# A minibinder against a STAS/SEC14 domain-containing protein

The starting design was a helical minibinder of 81 residues, set against a STAS/SEC14 domain-containing protein from Comamonadaceae.

Target sequence: MPSLKVKLSDIASSRFAAHGDFAIWTDGDLLCYDVTGPFNLEWVQALGLARKQIVSAWRPSNRVAAIVHWHTSALMSPEALQAYEDGFAQFKQTSVGPAALAWVADASVEGMPLLHRHFEALFHKNATNFRFFDDPVAARDWAEQEVARVRQSAR

Starting design: MSEDLSPEERADRVLYRFLRLYMEAVAAGDEERRARLVRRFDELAAAAGPLGDLDTPEGRAAYRQWLLSGPLEREVAREEA

Predicted structure:
């Protein structure tokens, strides 16, 4: 199947007000993100629109995994943080909701320890198979292993 | 009429006040204030000592207790003044 890619610049309606950037693309059974903070509500709204395009167009044959690579800052306005939590919960329930979620950030990403601590409770509450990495290669290896594991246990 | 906020909700309110100051600095293009806010947050977290492994319930509880303990809230209040 052809890969899909959606960038913030493809989402015209909110670009004047958004802080942050993203690129989202499919790669086999992986949904990959590069996200660059800090983030406001308008950025989260644009992310939601991009995810709707992916839900409508992407037909993977198996459960999928997501990899989110964070750049610059992980910090969000309070409104963005709440919207991001809600958007994640909704996206997880879609046809392409990830069976495994990897976050990747090196030590230079501002505020990642705070964001990570904040979201651990959310991920646990939603029974999310989540893991944090500082190495994108390790994250990809883990995500591919988890998709293979879920496929093996399906049916 | 008091509100019944869980400990998690009370900790989140402290965090939200910090994030609002941070994003105000971002919107104003005030790089010095943005960097100072993050540095103060990191200094206060480090002064609290080890918070444990964030992938464990104990570490997450320690983080919540740190938010509720007061130092970050006091720093946020100073910056809001």
């Amino acid at each position: 199947m052809p890969s899909l890619k959606v960038k913030l610049s493809d989402i015209a309606s909110s670009r004047f007000a958004a802080h942050g950037d993203f690129a989202i693309w499919t790669d086999g059974d992986l949904l990959c993100y590069d996200v660059t903070g800090p983030f406001n509500l308008e950025w989260v709204q644009a992310l939601g629109l991009a995810r709707k395009q992916i839900v409508s167009a992407w037909r993977p044959s198996n459960r999928v995994a997501a990899i989110v690579h964070w750049h610059t800052s992980a910090l969000m306005s309070p409104e963005a943080l709440q919207a991001y939590e809600d958007g994640f919960a909704q996206f997880k329930q879609t046809s392409v909701g990830p069976a495994a979620l990897a976050w990747v950030a090196d030590a230079s990403v501002e505020g990642m320890p705070l964001l990570h601590r904040h979201f651990e409770a959310l991920f646990h509450k939603n029974a999310t198979n989540f893991r944090f990495f500082d190495d994108p290669v390790a994250a990809r290896d883990w995500a591919e292993q988890e998709v293979a594991r879920v496929r093996q246990s399906a049916r | 009429m008091s509100e019944d906020l869980s400990p998690e909700e009370r900790a989140d309110r402290v965090l939200y006040r910090f994030l609002r100051l941070y994003m105000e600095a971002v919107a104003a293009g005030d790089e010095e204030r943005r960097a100072r806010l993050v540095r103060r947050f990191d200094e206060l977290a480090a002064a609290a000592g080890p918070l444990g492994d964030l992938d464990t319930p104990e570490g997450r509880a320690a983080y919540r207790q740190w938010l509720l303990s007061g130092p970050l809230e006091r720093e946020v209040a100073r910056e809001e003044a």

Binder helix 1 laid L15, Y16, F18, L19, Y22 and M23 across a largely hydrophobic surface that included target P38, L75, M76, P78, L81 and L114. Binder R20 and R34 formed salt bridges with target E79 and E110, while the loop after helix 2 joined helix 3 in meeting target R117 and E120. All structures and outcomes described here were computed with a structural model, and none was verified by measurement.

Each variant was built on the best design so far and compared with it. Swaps always refer to binder residues.

## Helix 3 and the face of helix 1

The first variant, L68I, changed a helix 3 leucine that had no stable contact with the target. The swap was predicted to be advantageous and was carried forward. Isoleucine made no lasting contact either, so the interface offered no explanation for the gain.

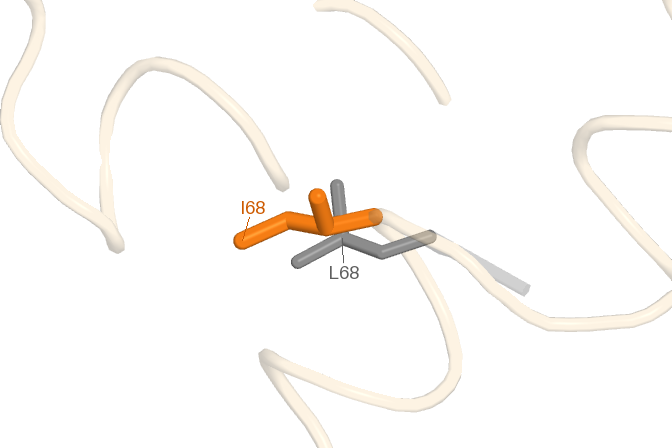
The L68I swap, with no target residue near enough to draw; in the close-ups the old side chain is gray, the new one orange and target residues blue. These views use one predicted model apiece and draw its polar contacts as dashes; the description keeps to bonds found in a majority of the models.

Y16R replaced a helix 1 tyrosine that rested against target P78, L81 and Q82. By the model, binding was about as likely as before, and tyrosine stayed. Arginine still touched P78, hydrogen-bonded to its backbone and formed a salt bridge with target E85, perhaps making up for the packing it gave up.

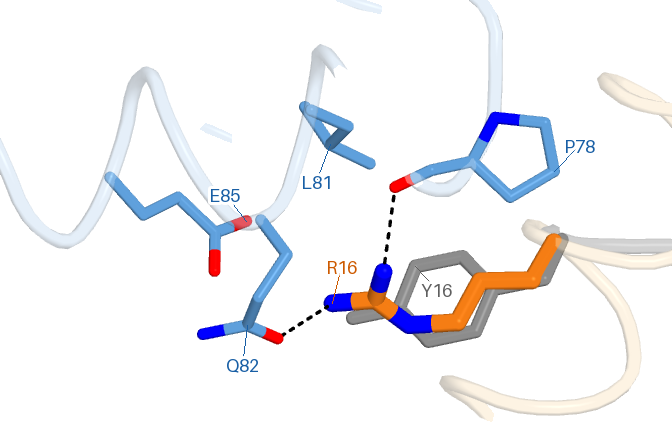
Y16R beside target P78, L81, Q82 and E85.

In helix 3, Y63F removed the hydroxyl from a ring lying against target R117. This was predicted to be tolerated, with no clear gain, and was not adopted. Phenylalanine touched both R117 and target L114, suggesting that the hydroxyl was dispensable.

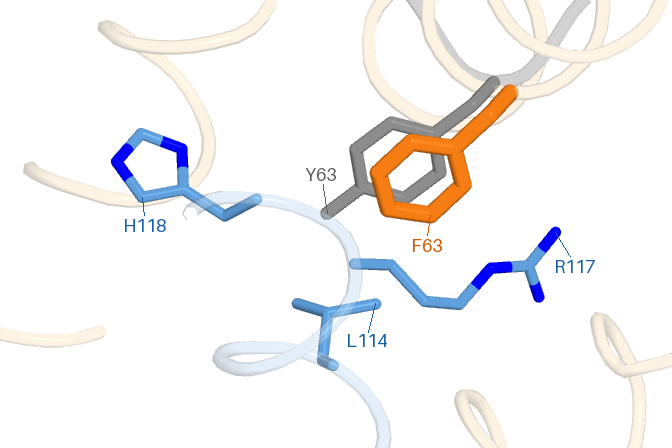
Y63F with target L114, R117 and H118.

L19I/F41M altered a helix 1 leucine that met target L75 and P78, and a helix 2 phenylalanine that met target L114. The model judged the pair damaging. Isoleucine touched target S77 instead, methionine reached G111 as well as L114, and the salt bridge between binder R20 and target E79 disappeared. Isoleucine's branching near the backbone may have unsettled helix 1, but neither swap was tested alone.

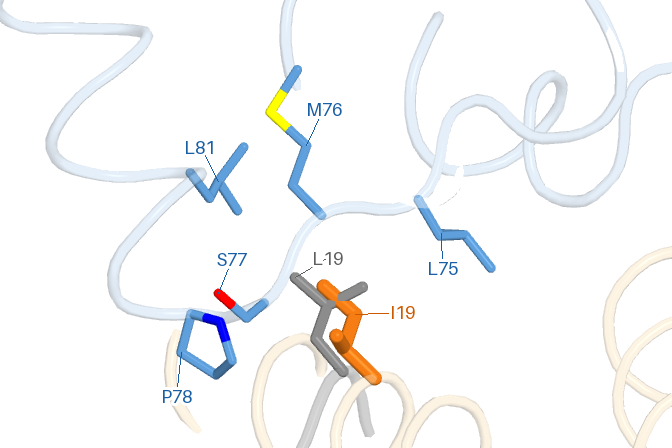
The L19I swap among target L75, M76, S77, P78 and L81.

## The loop beside target R117

L54G/Y63F stripped the side chain from a loop leucine that touched target R117 and E120, and again changed the tyrosine lying on R117. This variant was more likely to bind, by the model, and became the best design so far. Glycine only grazed its neighbours, F63 met target R117 and H118, and the backbone of binder G59 gained a hydrogen bond to R117. Since Y63F alone had been neutral, the benefit probably came from the glycine or the combination, perhaps by letting the binder backbone settle around R117.

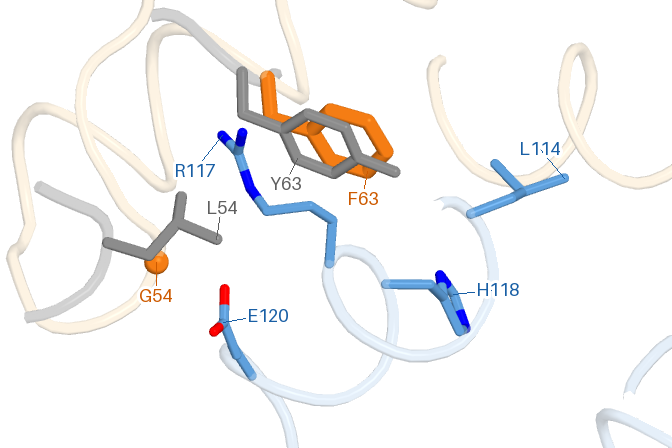
L54G and Y63F near target L114, R117, H118 and E120.

At the end of helix 2, L51F enlarged a residue that now only brushed target R117. The prediction was essentially unchanged, so leucine was retained. The new residue hydrogen-bonded to R117 through its backbone, an interaction that needs no aromatic ring.

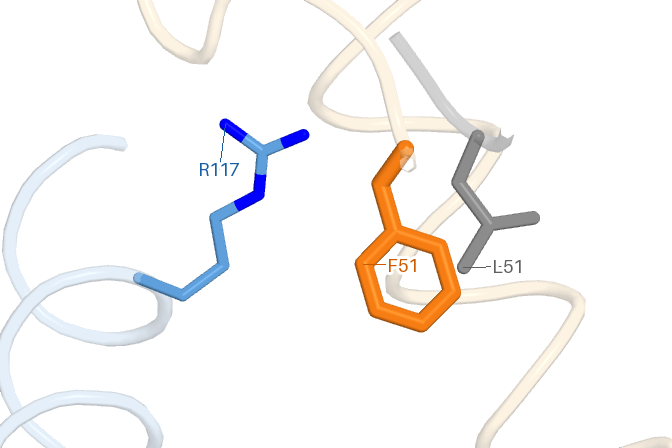
L51F next to target R117.

## The flanks of the hydrophobic surface

Y16W put a larger ring in place of the tyrosine on target P78, L81 and Q82. It was predicted to be severely damaging. Tryptophan kept only P78, and binder M23 lost touch with target P38. Arginine had given up the same local packing without penalty, so the likelier faults were the rigid bulk of the indole or its lack of compensating polar contacts.

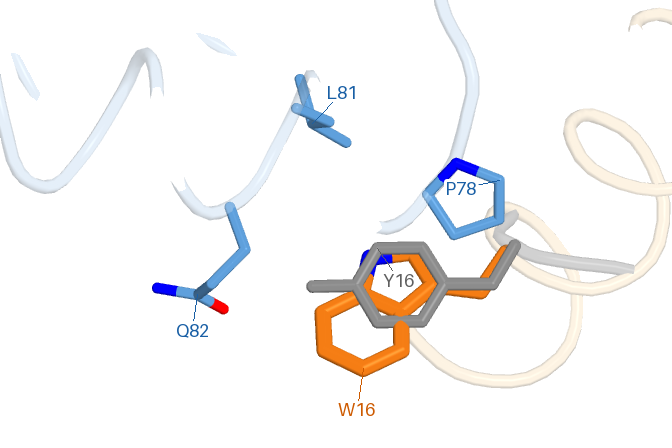
Y16W beside target P78, L81 and Q82.

On helix 2, V38H exchanged a small hydrophobic residue that leaned on target E110 for a polar ring. The variant was far less likely to bind, by the model, which could not place it on the target with confidence. Crowding against the E110 loop was a possible cause, although no reliable contacts were available to confirm it.

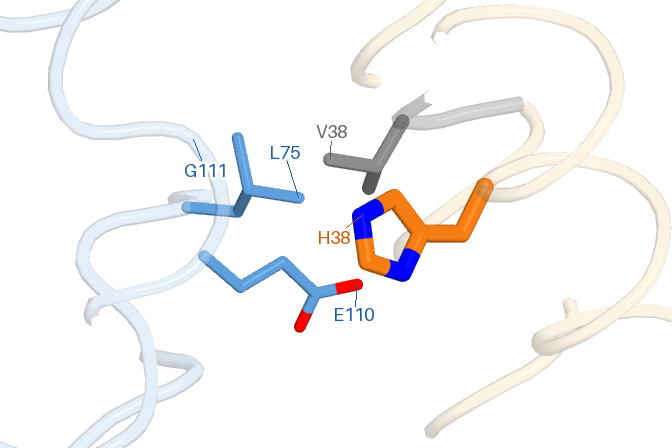
V38H with target L75, E110 and G111.

One turn further along, D42Q neutralized an aspartate that made only glancing contact with target P113. The swap was predicted to be tolerated but brought no benefit, and it was left out. Glutamine found no consistent partner, suggesting that the position contributed little in this design.

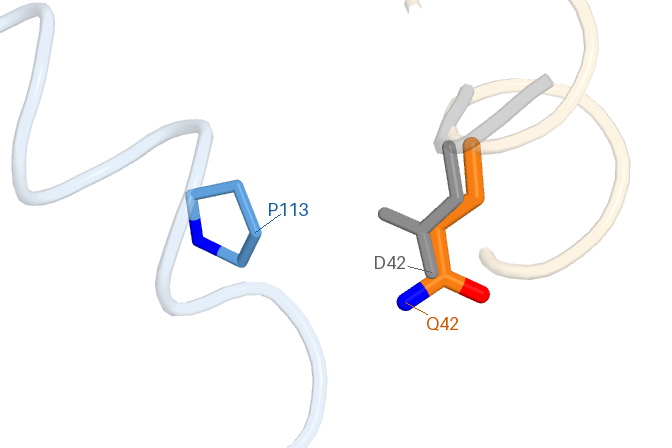
D42Q near target P113.

D53Q/F63L changed a loop aspartate with no regular target contact, together with the phenylalanine on target R117 and H118. The predicted damage was large. Glutamine scarcely reached R117, while leucine kept R117 but lost H118. Removing the flat ring was a plausible cause, though the loop swap could have shared responsibility.

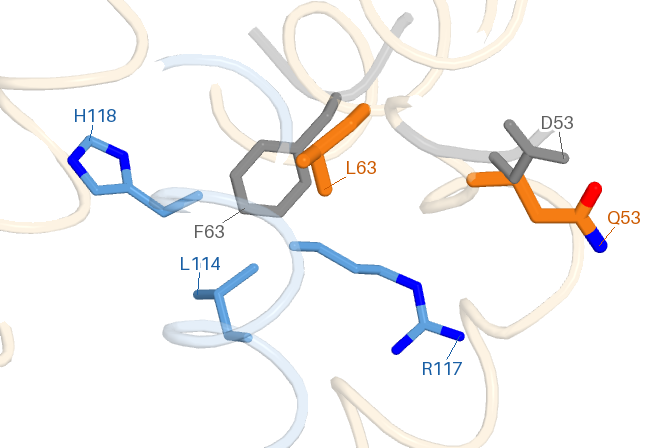
D53Q and F63L, with target L114, R117 and H118.

## Helix 1 and the loop after helix 2

L15M replaced the helix 1 leucine nestled among target L81, L114 and H118. The model found it neither more nor less likely to bind, and leucine remained. Methionine met the same residues, as might be expected of a flexible hydrophobic side chain of similar size.

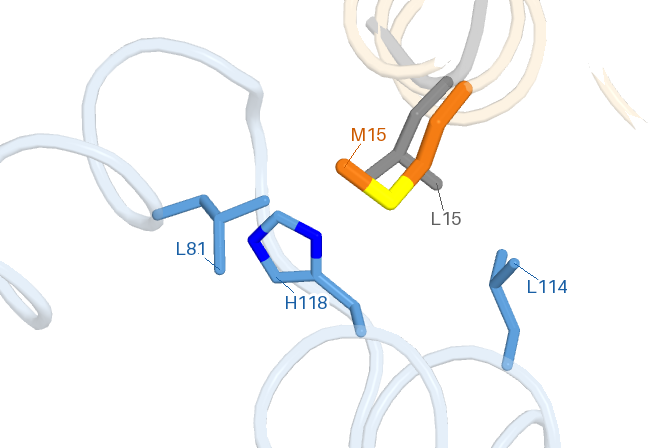
L15M among target L81, L114 and H118.

L19D introduced a charge where leucine had lain on target L75 and P78. This was predicted to be highly damaging, and no dependable binding arrangement emerged. A carboxylate on this nonpolar surface would probably have had to shed water without finding a partner in return.

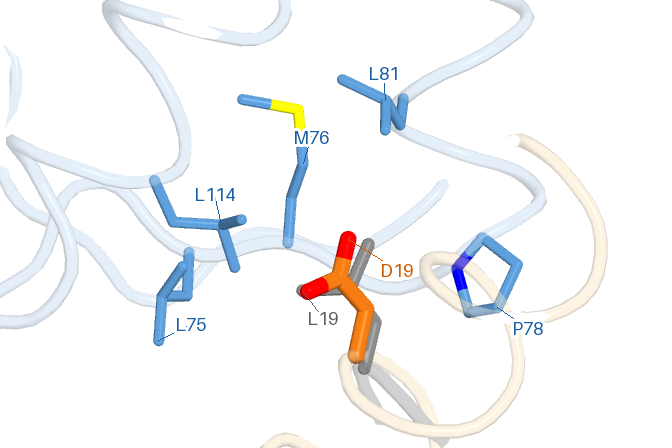
L19D, overlaid on the earlier design's pose, with target L75, M76, P78, L81 and L114.

A turn away, M23L altered the methionine that lay against target P38, M76 and S77. By the model, the variant was much less likely to bind. Its position on the target was too uncertain for contacts to be read. Both residues are hydrophobic, so shape was the likely issue: a slender methionine may fit where a shorter, forked leucine cannot.

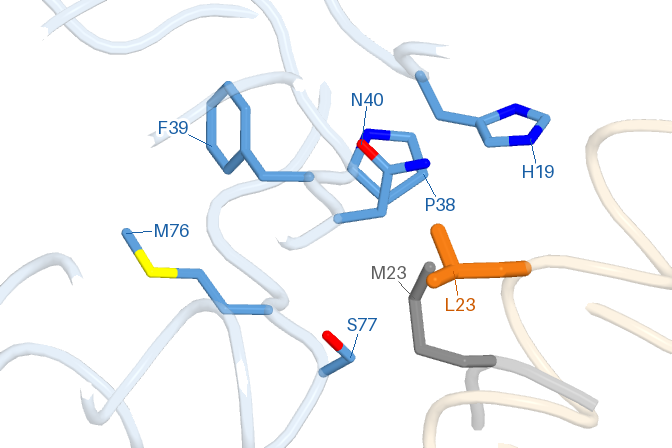
M23L with target H19, P38, F39, N40, M76 and S77.

G52A/D53K changed neighbouring loop residues, a glycine that just grazed target R117 and an aspartate without a steady partner. Together they were predicted to be damaging. Neither gained a contact, and although some packing appeared elsewhere, binder L15 and F18 both lost target L114. A stiffer or more positive loop may have shifted the binder, but the two effects could not be separated.

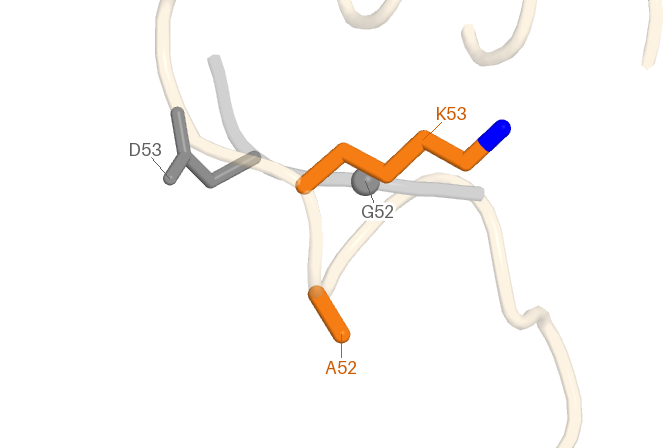
G52A and D53K, with the old binder overlaid on the new pose and no target residue close enough to draw.

## Around target L114 and its neighbours

F41V shrank the helix 2 phenylalanine that covered target P113 and L114. The model found the swap advantageous, and it was carried forward. Valine kept L114, binder A45 took over P113, and binder D42 hydrogen-bonded to the backbone of target G111. The short side chain apparently let helix 2 sit closer. This seemed to outweigh the loss of the hydrogen bonds from binder Y22 to target S73 and E110, and of the contact between binder L19 and target L75.

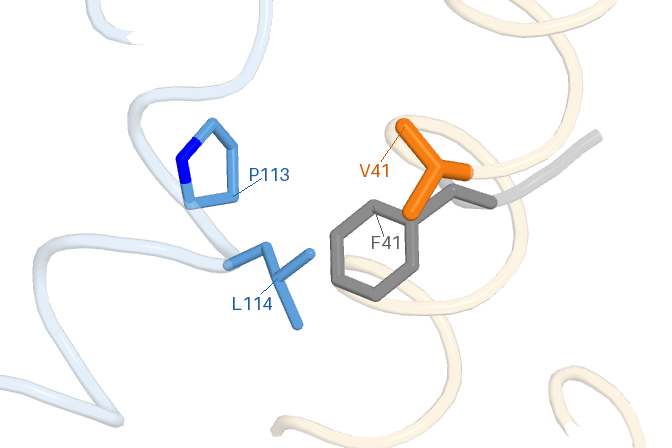
F41V against target P113 and L114.

Y16R/L19Q changed the tyrosine on target P78, L81 and Q82 and the leucine now on P78 and L81. The resulting design was less likely to bind, by the model. Arginine touched only P78, while glutamine moved to target L75 and M76 and hydrogen-bonded to the M76 backbone. The Y22 hydrogen bonds returned, but the new helix 2 contacts vanished. Y16R had been tolerated in an earlier design, which cast suspicion on the polar residue at 19 without proving it responsible.

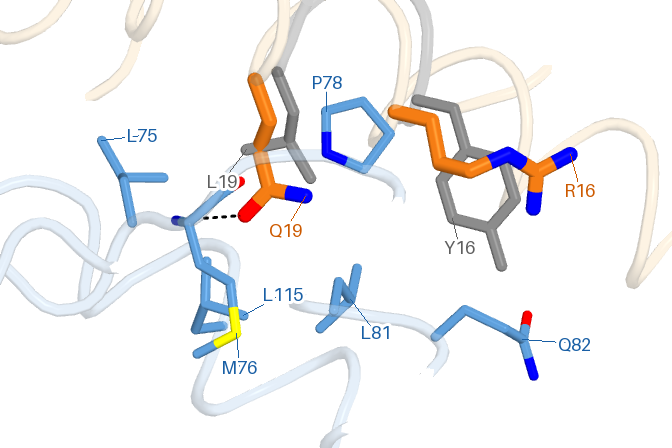
Y16R and L19Q with target L75, M76, P78, L81, Q82 and L115.

F63V cut back the helix 3 ring, which by then spanned target L114, R117 and H118. Damage was the predicted result. Valine reached only R117, and the return of the Y22 hydrogen bonds did not compensate. Together with the leucine-containing variant, this suggested that the site needed the breadth of an aromatic ring.

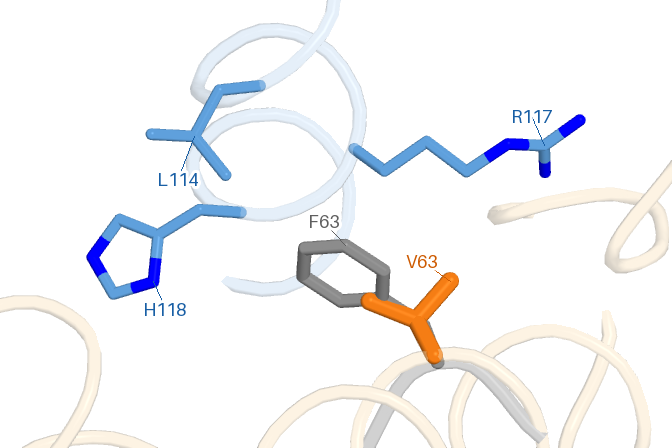
F63V beside target L114, R117 and H118.

V38R placed a positive charge where valine rested on target E110. The model rated this variant far less likely to bind. Arginine did form a salt bridge with E110, but binder L15 and L19 lost target L81, and binder Y16 lost Q82. As with histidine, a larger polar residue seemed to fit poorly, here perhaps by displacing helix 1.

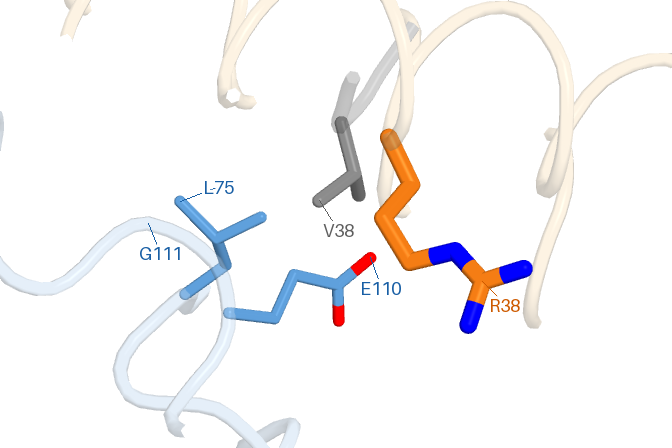
V38R with target L75, E110 and G111.

## What the target wants from a binder

The best design overall carried F41V, L54G, Y63F and L68I. By the model, it was far more likely to bind than the starting design, and its interface was predicted with confidence.

Final design: MSEDLSPEERADRVLYRFLRLYMEAVAAGDEERRARLVRRVDELAAAAGPLGDGDTPEGRAAFRQWLISGPLEREVAREEA

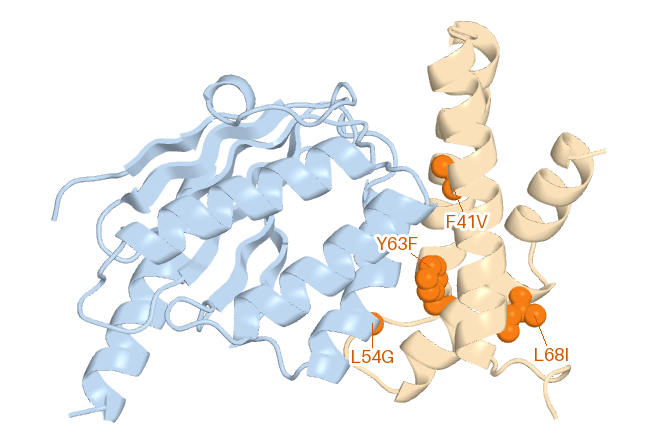
The whole final complex, with the target in pale blue, the binder in pale orange and the side chains that differ from the start as orange spheres.

The predictions favored a well-fitted hydrophobic face on binder helix 1: leucine or methionine at 15 for target L81, L114 and H118, leucine at 19 for P78 and L81, and methionine at 23 for M76 and S77. Position 16 accepted tyrosine or arginine. Binder F18 and Y22 extended this face, and R20 and R34 paired with target E79 and E110, although none of these was varied.

On helix 2, the model preferred compact valines at 38 and 41, facing target E110 and L114. Around target R117, it favored an aromatic ring at 63 and, alongside that phenylalanine, glycine at 54, in a region that bound R117 through backbone hydrogen bonds. Isoleucine at 68 helped for reasons the contacts did not reveal.

The predictions argued against tryptophan at 16, charged or polar residues at 19, leucine at 23, large polar residues at 38 and smaller aliphatic residues at 63. An added salt bridge or hydrogen bond was generally not worth having when it came at the expense of the hydrophobic fit.